Biochemist: The target is a bacterial acetyltransferase: MILETPRLILRPFRGKDVERFAELMANRDFMRFSLGPYTREQTQGVLQKFFSWTQAGLPSQFAVIFRRNNELIGYCGFLHQEVDGRSEIEIGYRLHPDYWNRGLASEAAQAVRSHAFRDLSLPKVISLIHPDNIASRRVAEKNGMKIERETVFRGFPTLVFAITREQWLAEGGAG

The starting design is a 73-residue minibinder: MSELEKKILELADGGKVDFEELANLLKNNQDELKELEKEPKQAEIYKALKKVAAENGYSDQQLYYFLSGSAYA

Computed backbone of the complex, before any changes:
């Protein structure tokens, strides 16, 4: 499945993406919200996880391609989470720092959310947001998500933002 | 018991661990992180992880997004 937006192409990852993906994952700023950069071998492991979801018939991450220069600039898509004993589908994204603050992450996330509800008929998608991440809370709210509950996830206080398919349809399906 | 599990339990019991080695174990075994939620000592484990990450210059948010696998950057 390929998703298209005005400035982006979202496509499944391919094995040959490993070289460019490893460049991104080795970038300290790209990985600033993690425990530092990844090696090529660690990146291959991440890519294999994305493939394993697809092979199991589950939605996975998309490679985000910037149309103007045809470059892979990050990823956006689905994560499979177990939260409070329940299986949940989360939408997330990570883009190269040169593409921040240009509306591209929101553009990609909107396309993925529309795909989740329109094409995959998922009943709900979530975002697991640290309470102190004000910017991400604002983006979630602008995208029609509401705090469903507060919980502890992986040892941290966590806001579970959610939007249901019914809520998305009531908004006119615009994302 | 996995190598990651052994290191995490050592940390929770007050043992000293090499942070670089621990970080690489975590990165290489991210699927095992969900098994920590079943561990009887999970609260101590997460507290110890927060402490050692902070000692090595990582913020709570950096550790959180690593552990959750969530990405919002």
């Amino acid at each position: 499945m390929i998703l298209e937006t005005p400035r982006l192409i979202l496509r499944p990852f391919r094995g040959k993406d490993v070289e460019r993906f490893a460049e991104l994952m080795a970038n300290r700023d790209f990985m600033r919200f993690s425990l530092g950069p990844y090696t090529r071998e660690q990146t291959q492991g991440v890519l294999q996880k994305f493939f394993s979801w697809t092979q199991a018939g589950l939605p996975s991450q998309f490679a985000v391609i910037f149309r103007r220069n045809n470059e892979l600039i990050g990823y956006c898509g689905f994560l499979h989470q177990e939260v409070d004993g329940r299986s949940e589908i989360e939408i997330g994204y990570r883009l190269h720092p040169d593409y921040w603050n240009r509306g591209l992450a929101s553009e990609a996330a909107q396309a993925v959310r529309s795909h989740a509800f329109r094409d995959l008929s998922l009943p709900k998608v979530i975002s697991l947001i640290h309470p102190d991440n004000i910017a991400s809370r604002r983006v979630a709210e602008k995208n029609g998500m509401k705090i469903e509950r507060e919980t502890v996830f992986r040892g941290f206080p966590t806001l579970v933002f959610a939007i249901t398919r019914e809520q998305w349809l009531a908004e006119g399906g615009a994302g | 018991m996995s190598e990651l599990e052994k290191k995490i339990l050592e940390l929770a019991d007050g043992g000293k661990v090499d942070f670089e080695e621990l970080a690489n174990l975590l990165k290489n075994n991210q699927d095992e992180l969900k098994e920590l939620e079943k561990e009887p000592k999970q609260a101590e484990i997460y507290k110890a992880l927060k402490k050692v990450a902070a000692e090595n210059g990582y913020s709570d948010q950096q550790l959180y997004y690593f552990l959750s696998g969530s990405a919002y950057a």

Where do they meet?

Structural biologist: Binder helix 2 lies against target Leu35, Tyr38 and Gln42, while helices 3 and 4 meet target Arg154 to Phe156. Helix 5 contacts target Phe33, His130 and Phe156, and the tail reaches target Glu90 and Tyr93. Every structure and binding outcome here is a computer prediction, not a measurement.

Biochemist: What does the first round, K27I+Q30E+A71W+A73E, do?

Structural biologist: Its predicted effect is strongly negative. In binder helix 2, Lys27 hydrogen-bonds to the backbone of target Leu35 and Pro37, which isoleucine's side chain cannot do. Binder position 30 trades a hydrogen bond to target Tyr38 for a salt bridge with Lys49, while the tail's Trp71 and Glu73 only graze the target. No single replacement can be blamed, and the starting design stays.

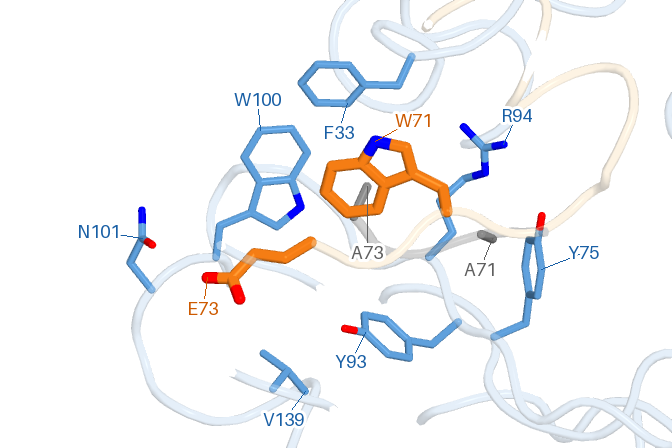
A73E and A71W near target Tyr93, Arg94 and Asn101, with old side chains gray, new ones orange and target residues blue. Here and below, any dashes link polar atoms that lie close in one sampled model; only those that persist from model to model count as bonds in the text.

Biochemist: And Y64H+L67M+Y72E+A73E?

Structural biologist: Strongly negative in the prediction too. In binder helix 5, His64 keeps tyrosine's hydrogen bond to target Thr158 but loses the one to the Leu128 backbone, and neighboring binder Tyr65 lets go of target His130. Binder Glu72 loses the backbone pairing with target Tyr93. Binder Met67 adds packing against target Arg154, but the set is dropped.

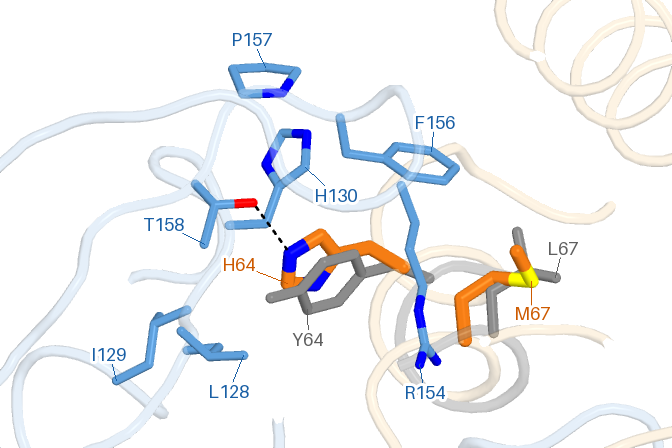
Y64H and L67M with target Leu128, His130, Arg154 and Thr158.

Biochemist: What about F66Y alone?

Structural biologist: The predicted effect is negative, so phenylalanine stays. Either ring at this helix 5 position rests against target Leu35, and the added hydroxyl finds no hydrogen-bond partner. Burying it may carry a cost, though the contacts show no clear cause.

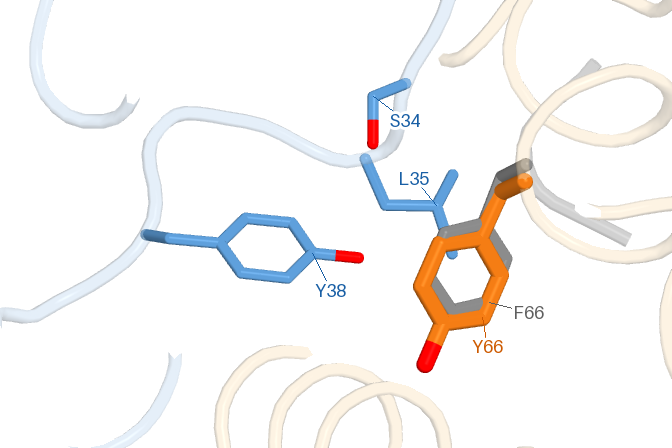
F66Y beside target Ser34, Leu35 and Tyr38.

Biochemist: How does D31N fare?

Structural biologist: It comes out about neutral and is not kept. The binder's loop residue Asp31 only brushes target Lys49, and uncharged asparagine makes no lasting contact, so there seems little to lose.

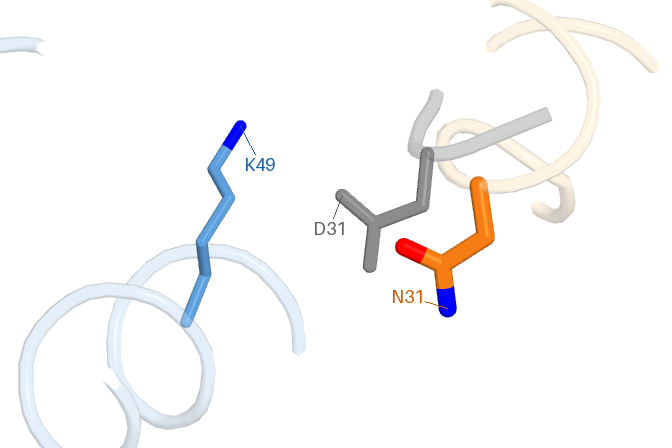
D31N with target Lys49.

Biochemist: What happens with F66A?

Structural biologist: The predicted effect is positive, making this the best design so far. Binder Ala66 still touches target Leu35, and binder Ala23 now meets that leucine as Leu63 leaves it. In the tail, Tyr72 gains packing against target Glu90 and Gly92. A small side chain may let the binder settle more comfortably than either ring does.

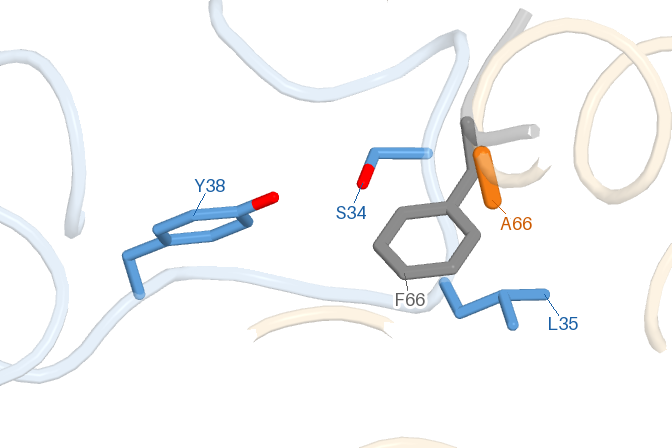
F66A beside target Ser34, Leu35 and Tyr38.

Biochemist: With Ala66 in place, what of N24Y+Q62H+Y72F?

Structural biologist: That round is predicted to be negative and is discarded. Binder Tyr24 lies against target Gln42 where asparagine made a hydrogen bond, and binder His62 swaps a bond to the target's Arg32 backbone for contact with Phe33. In the best design so far, binder Tyr72 hydrogen-bonds to target Glu90 and Ser127; phenylalanine, lacking the hydroxyl, does not. Any of these polar losses could matter.

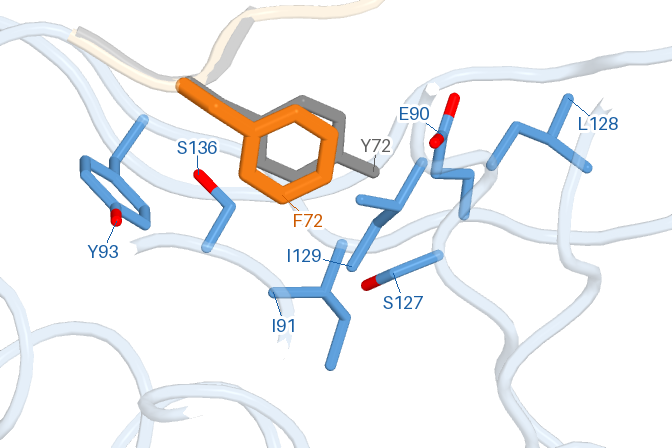
Y72F among target Glu90, Tyr93, Ser127 and Ile129.

Biochemist: And D31E+L33R+Q62F?

Structural biologist: Strongly negative, with no reliable binding arrangement predicted, so I can only describe what is put at risk. In the best design so far, which stands, binder Asp31 forms a salt bridge with target Lys49, binder Leu33 leans on target Arg154, and binder Gln62 bonds to the target's Arg32 backbone.

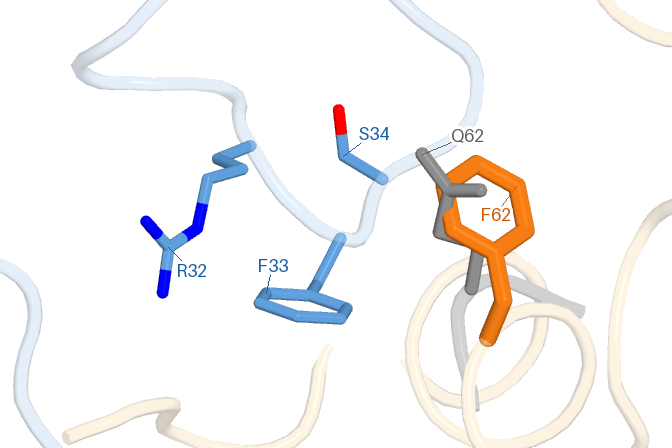
Q62F with target Arg32, Phe33 and Ser34.

Biochemist: What comes of K27V+D31Y+Q62W+G69E?

Structural biologist: Again the predicted effect is strongly negative, and the binder cannot be placed with any certainty. The replacements remove the binder's Lys27 and Gln62, both hydrogen-bonded to target backbone, and the charge facing target Lys49. They also put a side chain on a tail glycine near target Leu79 and Gln81. Their effects cannot be separated, and none carries forward.

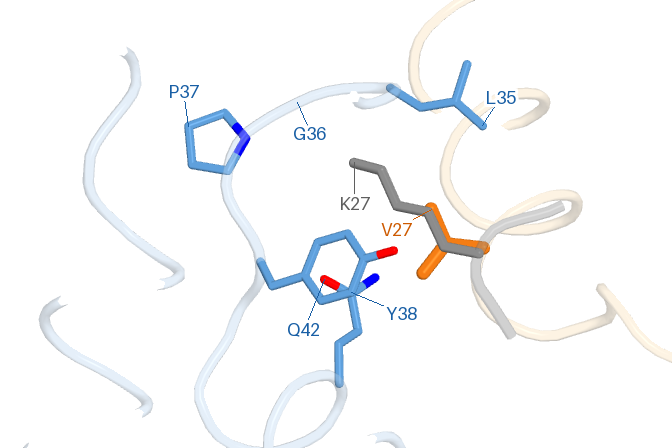
K27V near target Leu35, Pro37, Tyr38 and Gln42.

Biochemist: How about Y58W+Q61A+Y65Q+G69N?

Structural biologist: The prediction shows a large negative effect, so these go too. In binder helix 5, Gln65 lacks tyrosine's hydrogen bonds to target His130 and Asn133, while Ala61 reaches only His130 of the patch glutamine covered. Binder Trp58 loses target Leu35. Binder Asn69 does gain bonds to target Phe33 and Arg94, but the whole binder shifts, perhaps because helix 5 is less well anchored.

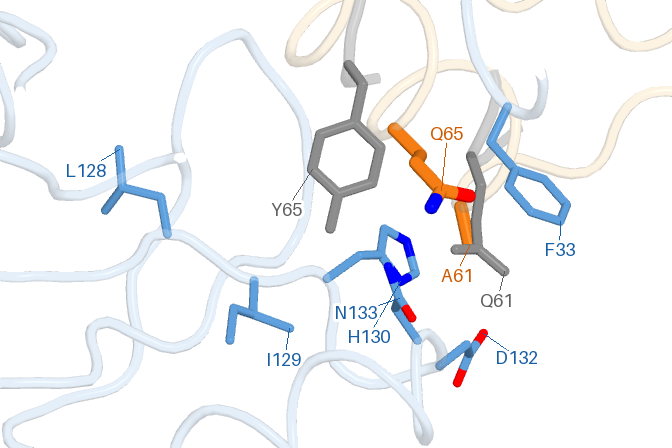
Y65Q and Q61A with target Phe33, His130, Asp132 and Asn133.

Biochemist: What does Q61S+L63I+A71Y give?

Structural biologist: A strongly negative predicted effect, leaving the best design so far unchanged. The short binder Ser61 keeps target His130 but loses Phe33, Asp132 and Asn133. Binder Ile63 adds contact with target Leu35, whereas binder Tyr71, despite its size, loses target Tyr75. Shortening Gln61 is a suspect shared with the previous round, though neither isolates it.

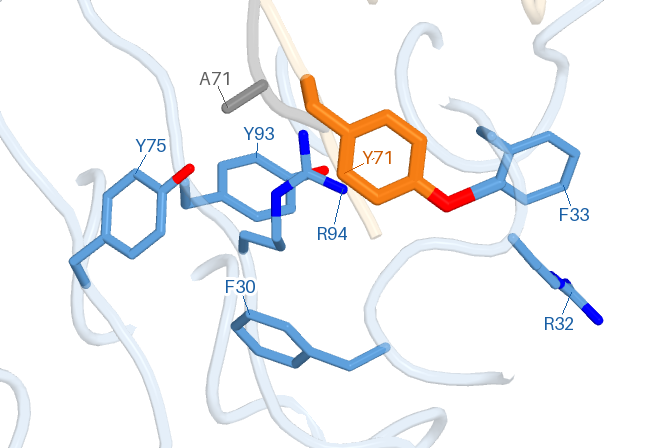
A71Y near target Tyr75, Tyr93 and Arg94.

Biochemist: And A71G+Y72K+A73N?

Structural biologist: Here the predicted effect is positive, and all three join Ala66. Binder Lys72 keeps much of tyrosine's packing, along target Tyr93, Ser127 and Ile129, and forms a salt bridge with Glu90. Binder Asn73 hydrogen-bonds to the backbone of target Phe30 and Leu95 and lies against Arg94 and Trp100. Binder Gly71 retains only its backbone pairing with target Tyr93. The new charge pair and polar contacts plausibly help, but the credit belongs to the set.

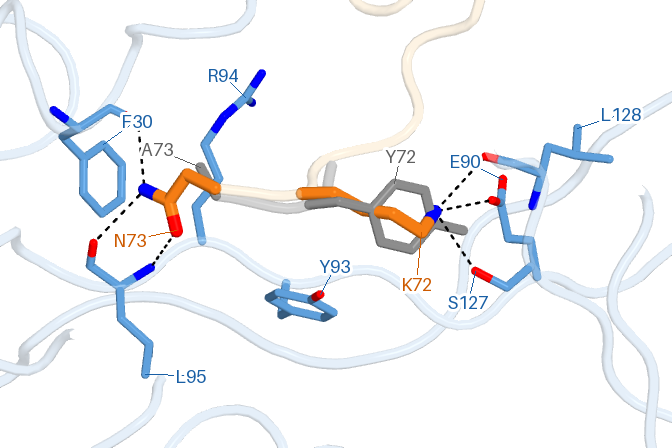
Y72K and A73N among target Phe30, Glu90, Tyr93 and Leu95.

Biochemist: What does K34Q do on that background?

Structural biologist: Essentially nothing to predicted binding, so lysine stays. In binder helix 3, Lys34 only skims target Glu82 and Arg154. Glutamine gains a hydrogen bond to the target's His80 backbone, but binder Gly71 and Asn73 lose their pairing with target Tyr93, which may offset it.

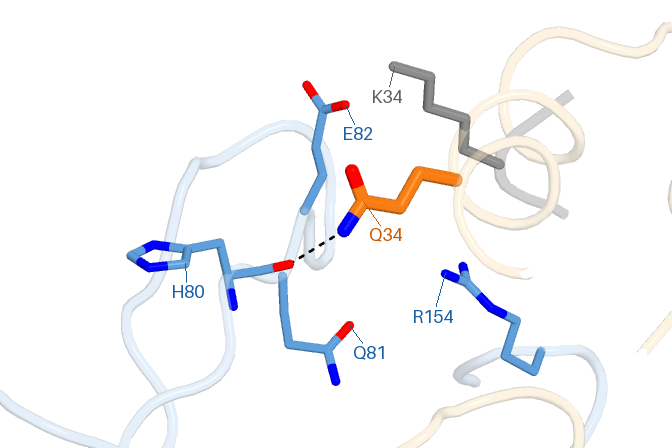
K34Q with target His80, Glu82 and Arg154.

Biochemist: And E37L, in the same helix?

Structural biologist: Its predicted effect is large and negative, and it is not kept. Binder Glu37 forms a salt bridge with target Arg154; leucine touches that arginine but cannot pair with its charge. Binder Leu67 and Ser68 also lose packing against target Arg154 and Phe153, respectively. As this is a lone replacement, it suggests that the negative charge matters here.

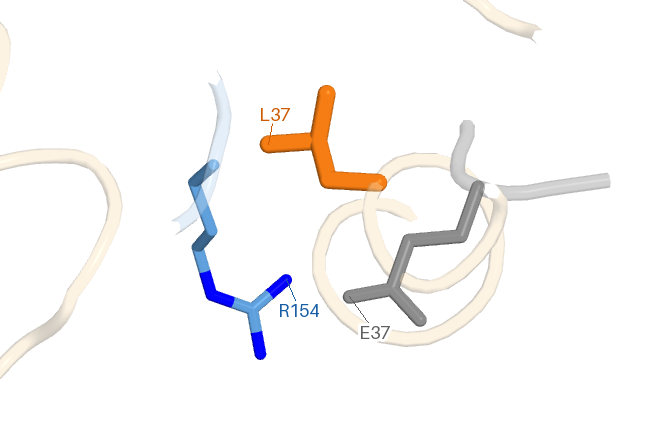
E37L beside target Arg154, with the old binder overlaid on the new pose.

Biochemist: How does D60N+A66M+S70E turn out?

Structural biologist: Strongly negative in the prediction, so it is set aside. Binder Ser70 hydrogen-bonds to target Glu90, whereas glutamate lies against target Leu79 instead, possibly repelled by the like charge. Binder Asn60 and Met66 keep their predecessors' contacts, yet target Leu35 loses packing from binder Phe19 and Tyr58 and its bond from Lys27. That fits crowding at position 66 without proving it.

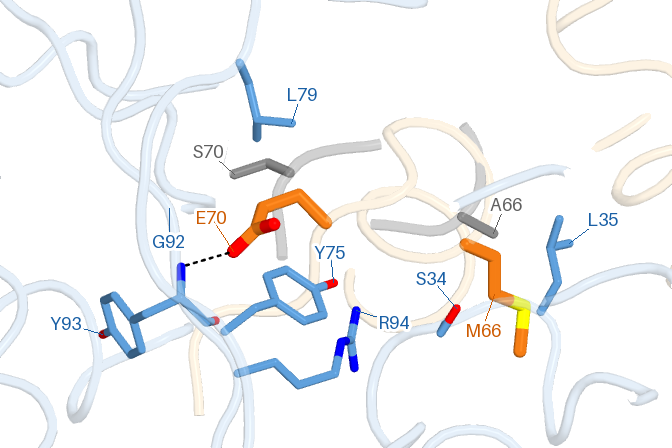
S70E and A66M with target Ser34, Leu35, Leu79 and Tyr93.

Biochemist: What about L9E+D31Y+E37D+Q42R?

Structural biologist: The predicted effect is positive, and the set is kept. Where binder Asp31 hardly reached target Lys49, Tyr31 nestles against Val46, Lys49, Phe50 and Trp53, a largely hydrophobic patch suited to a ring. Binder Glu32 now pairs with target Lys49, and binder Asp37 preserves the salt bridge to target Arg154. The binder's Glu9 and Arg42 make no stable target contact. Tyr31 looks the likeliest contributor, but it is never tested alone and also appears in a strongly negative set.

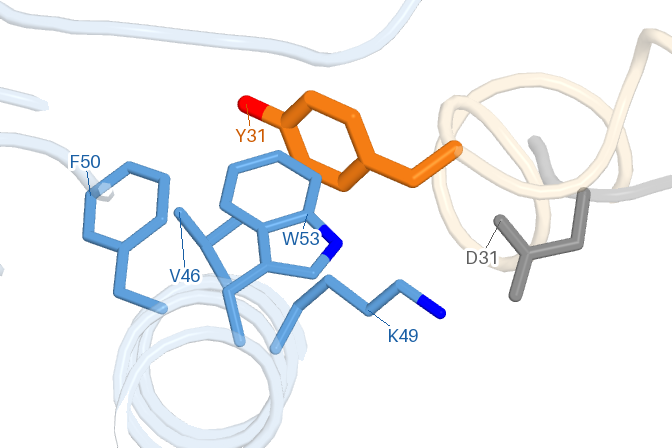
D31Y with target Val46, Lys49, Phe50 and Trp53.

Biochemist: Which design is best overall?

Structural biologist: That one, carrying L9E+D31Y+E37D+Q42R+F66A+A71G+Y72K+A73N. Its predicted binding is far better than the start's, and its interface is modelled with confidence: MSELEKKIEELADGGKVDFEELANLLKNNQYELKELDKEPKRAEIYKALKKVAAENGYSDQQLYYALSGSGKN

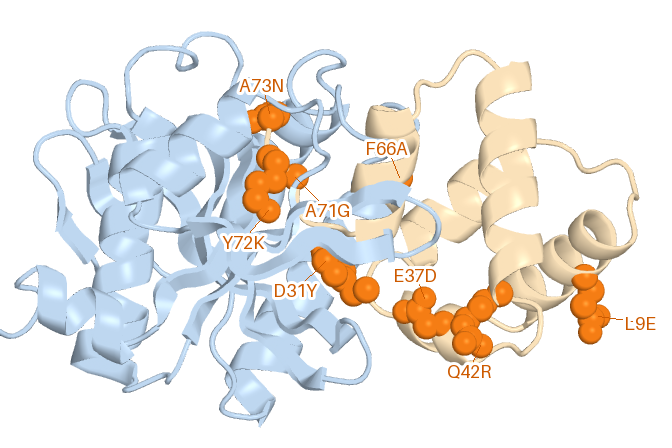
The final complex, with the target pale blue, the binder pale orange and side chains that differ from the start as orange spheres.

Biochemist: So what does this target want from a binder?

Structural biologist: From single replacements, the predictions favor a small residue at binder position 66, beside target Leu35, and an acidic one at 37, facing target Arg154. From combined replacements, they favor binder Tyr31 on the patch around target Phe50, binder Lys72 paired with target Glu90, and binder Asn73 bonding to target backbone.

The favored designs also retain binder Asn24 and Lys27 for hydrogen bonds from helix 2, and binder Gln61, Tyr64 and Tyr65 for packing and polar contacts around target His130. The predictions argue against a ring at binder position 66 or leucine at 37. More tentatively, they disfavor bulk at 71, glutamate at 70 or 72, and trading hydrogen-bonding side chains for shorter or purely hydrophobic ones.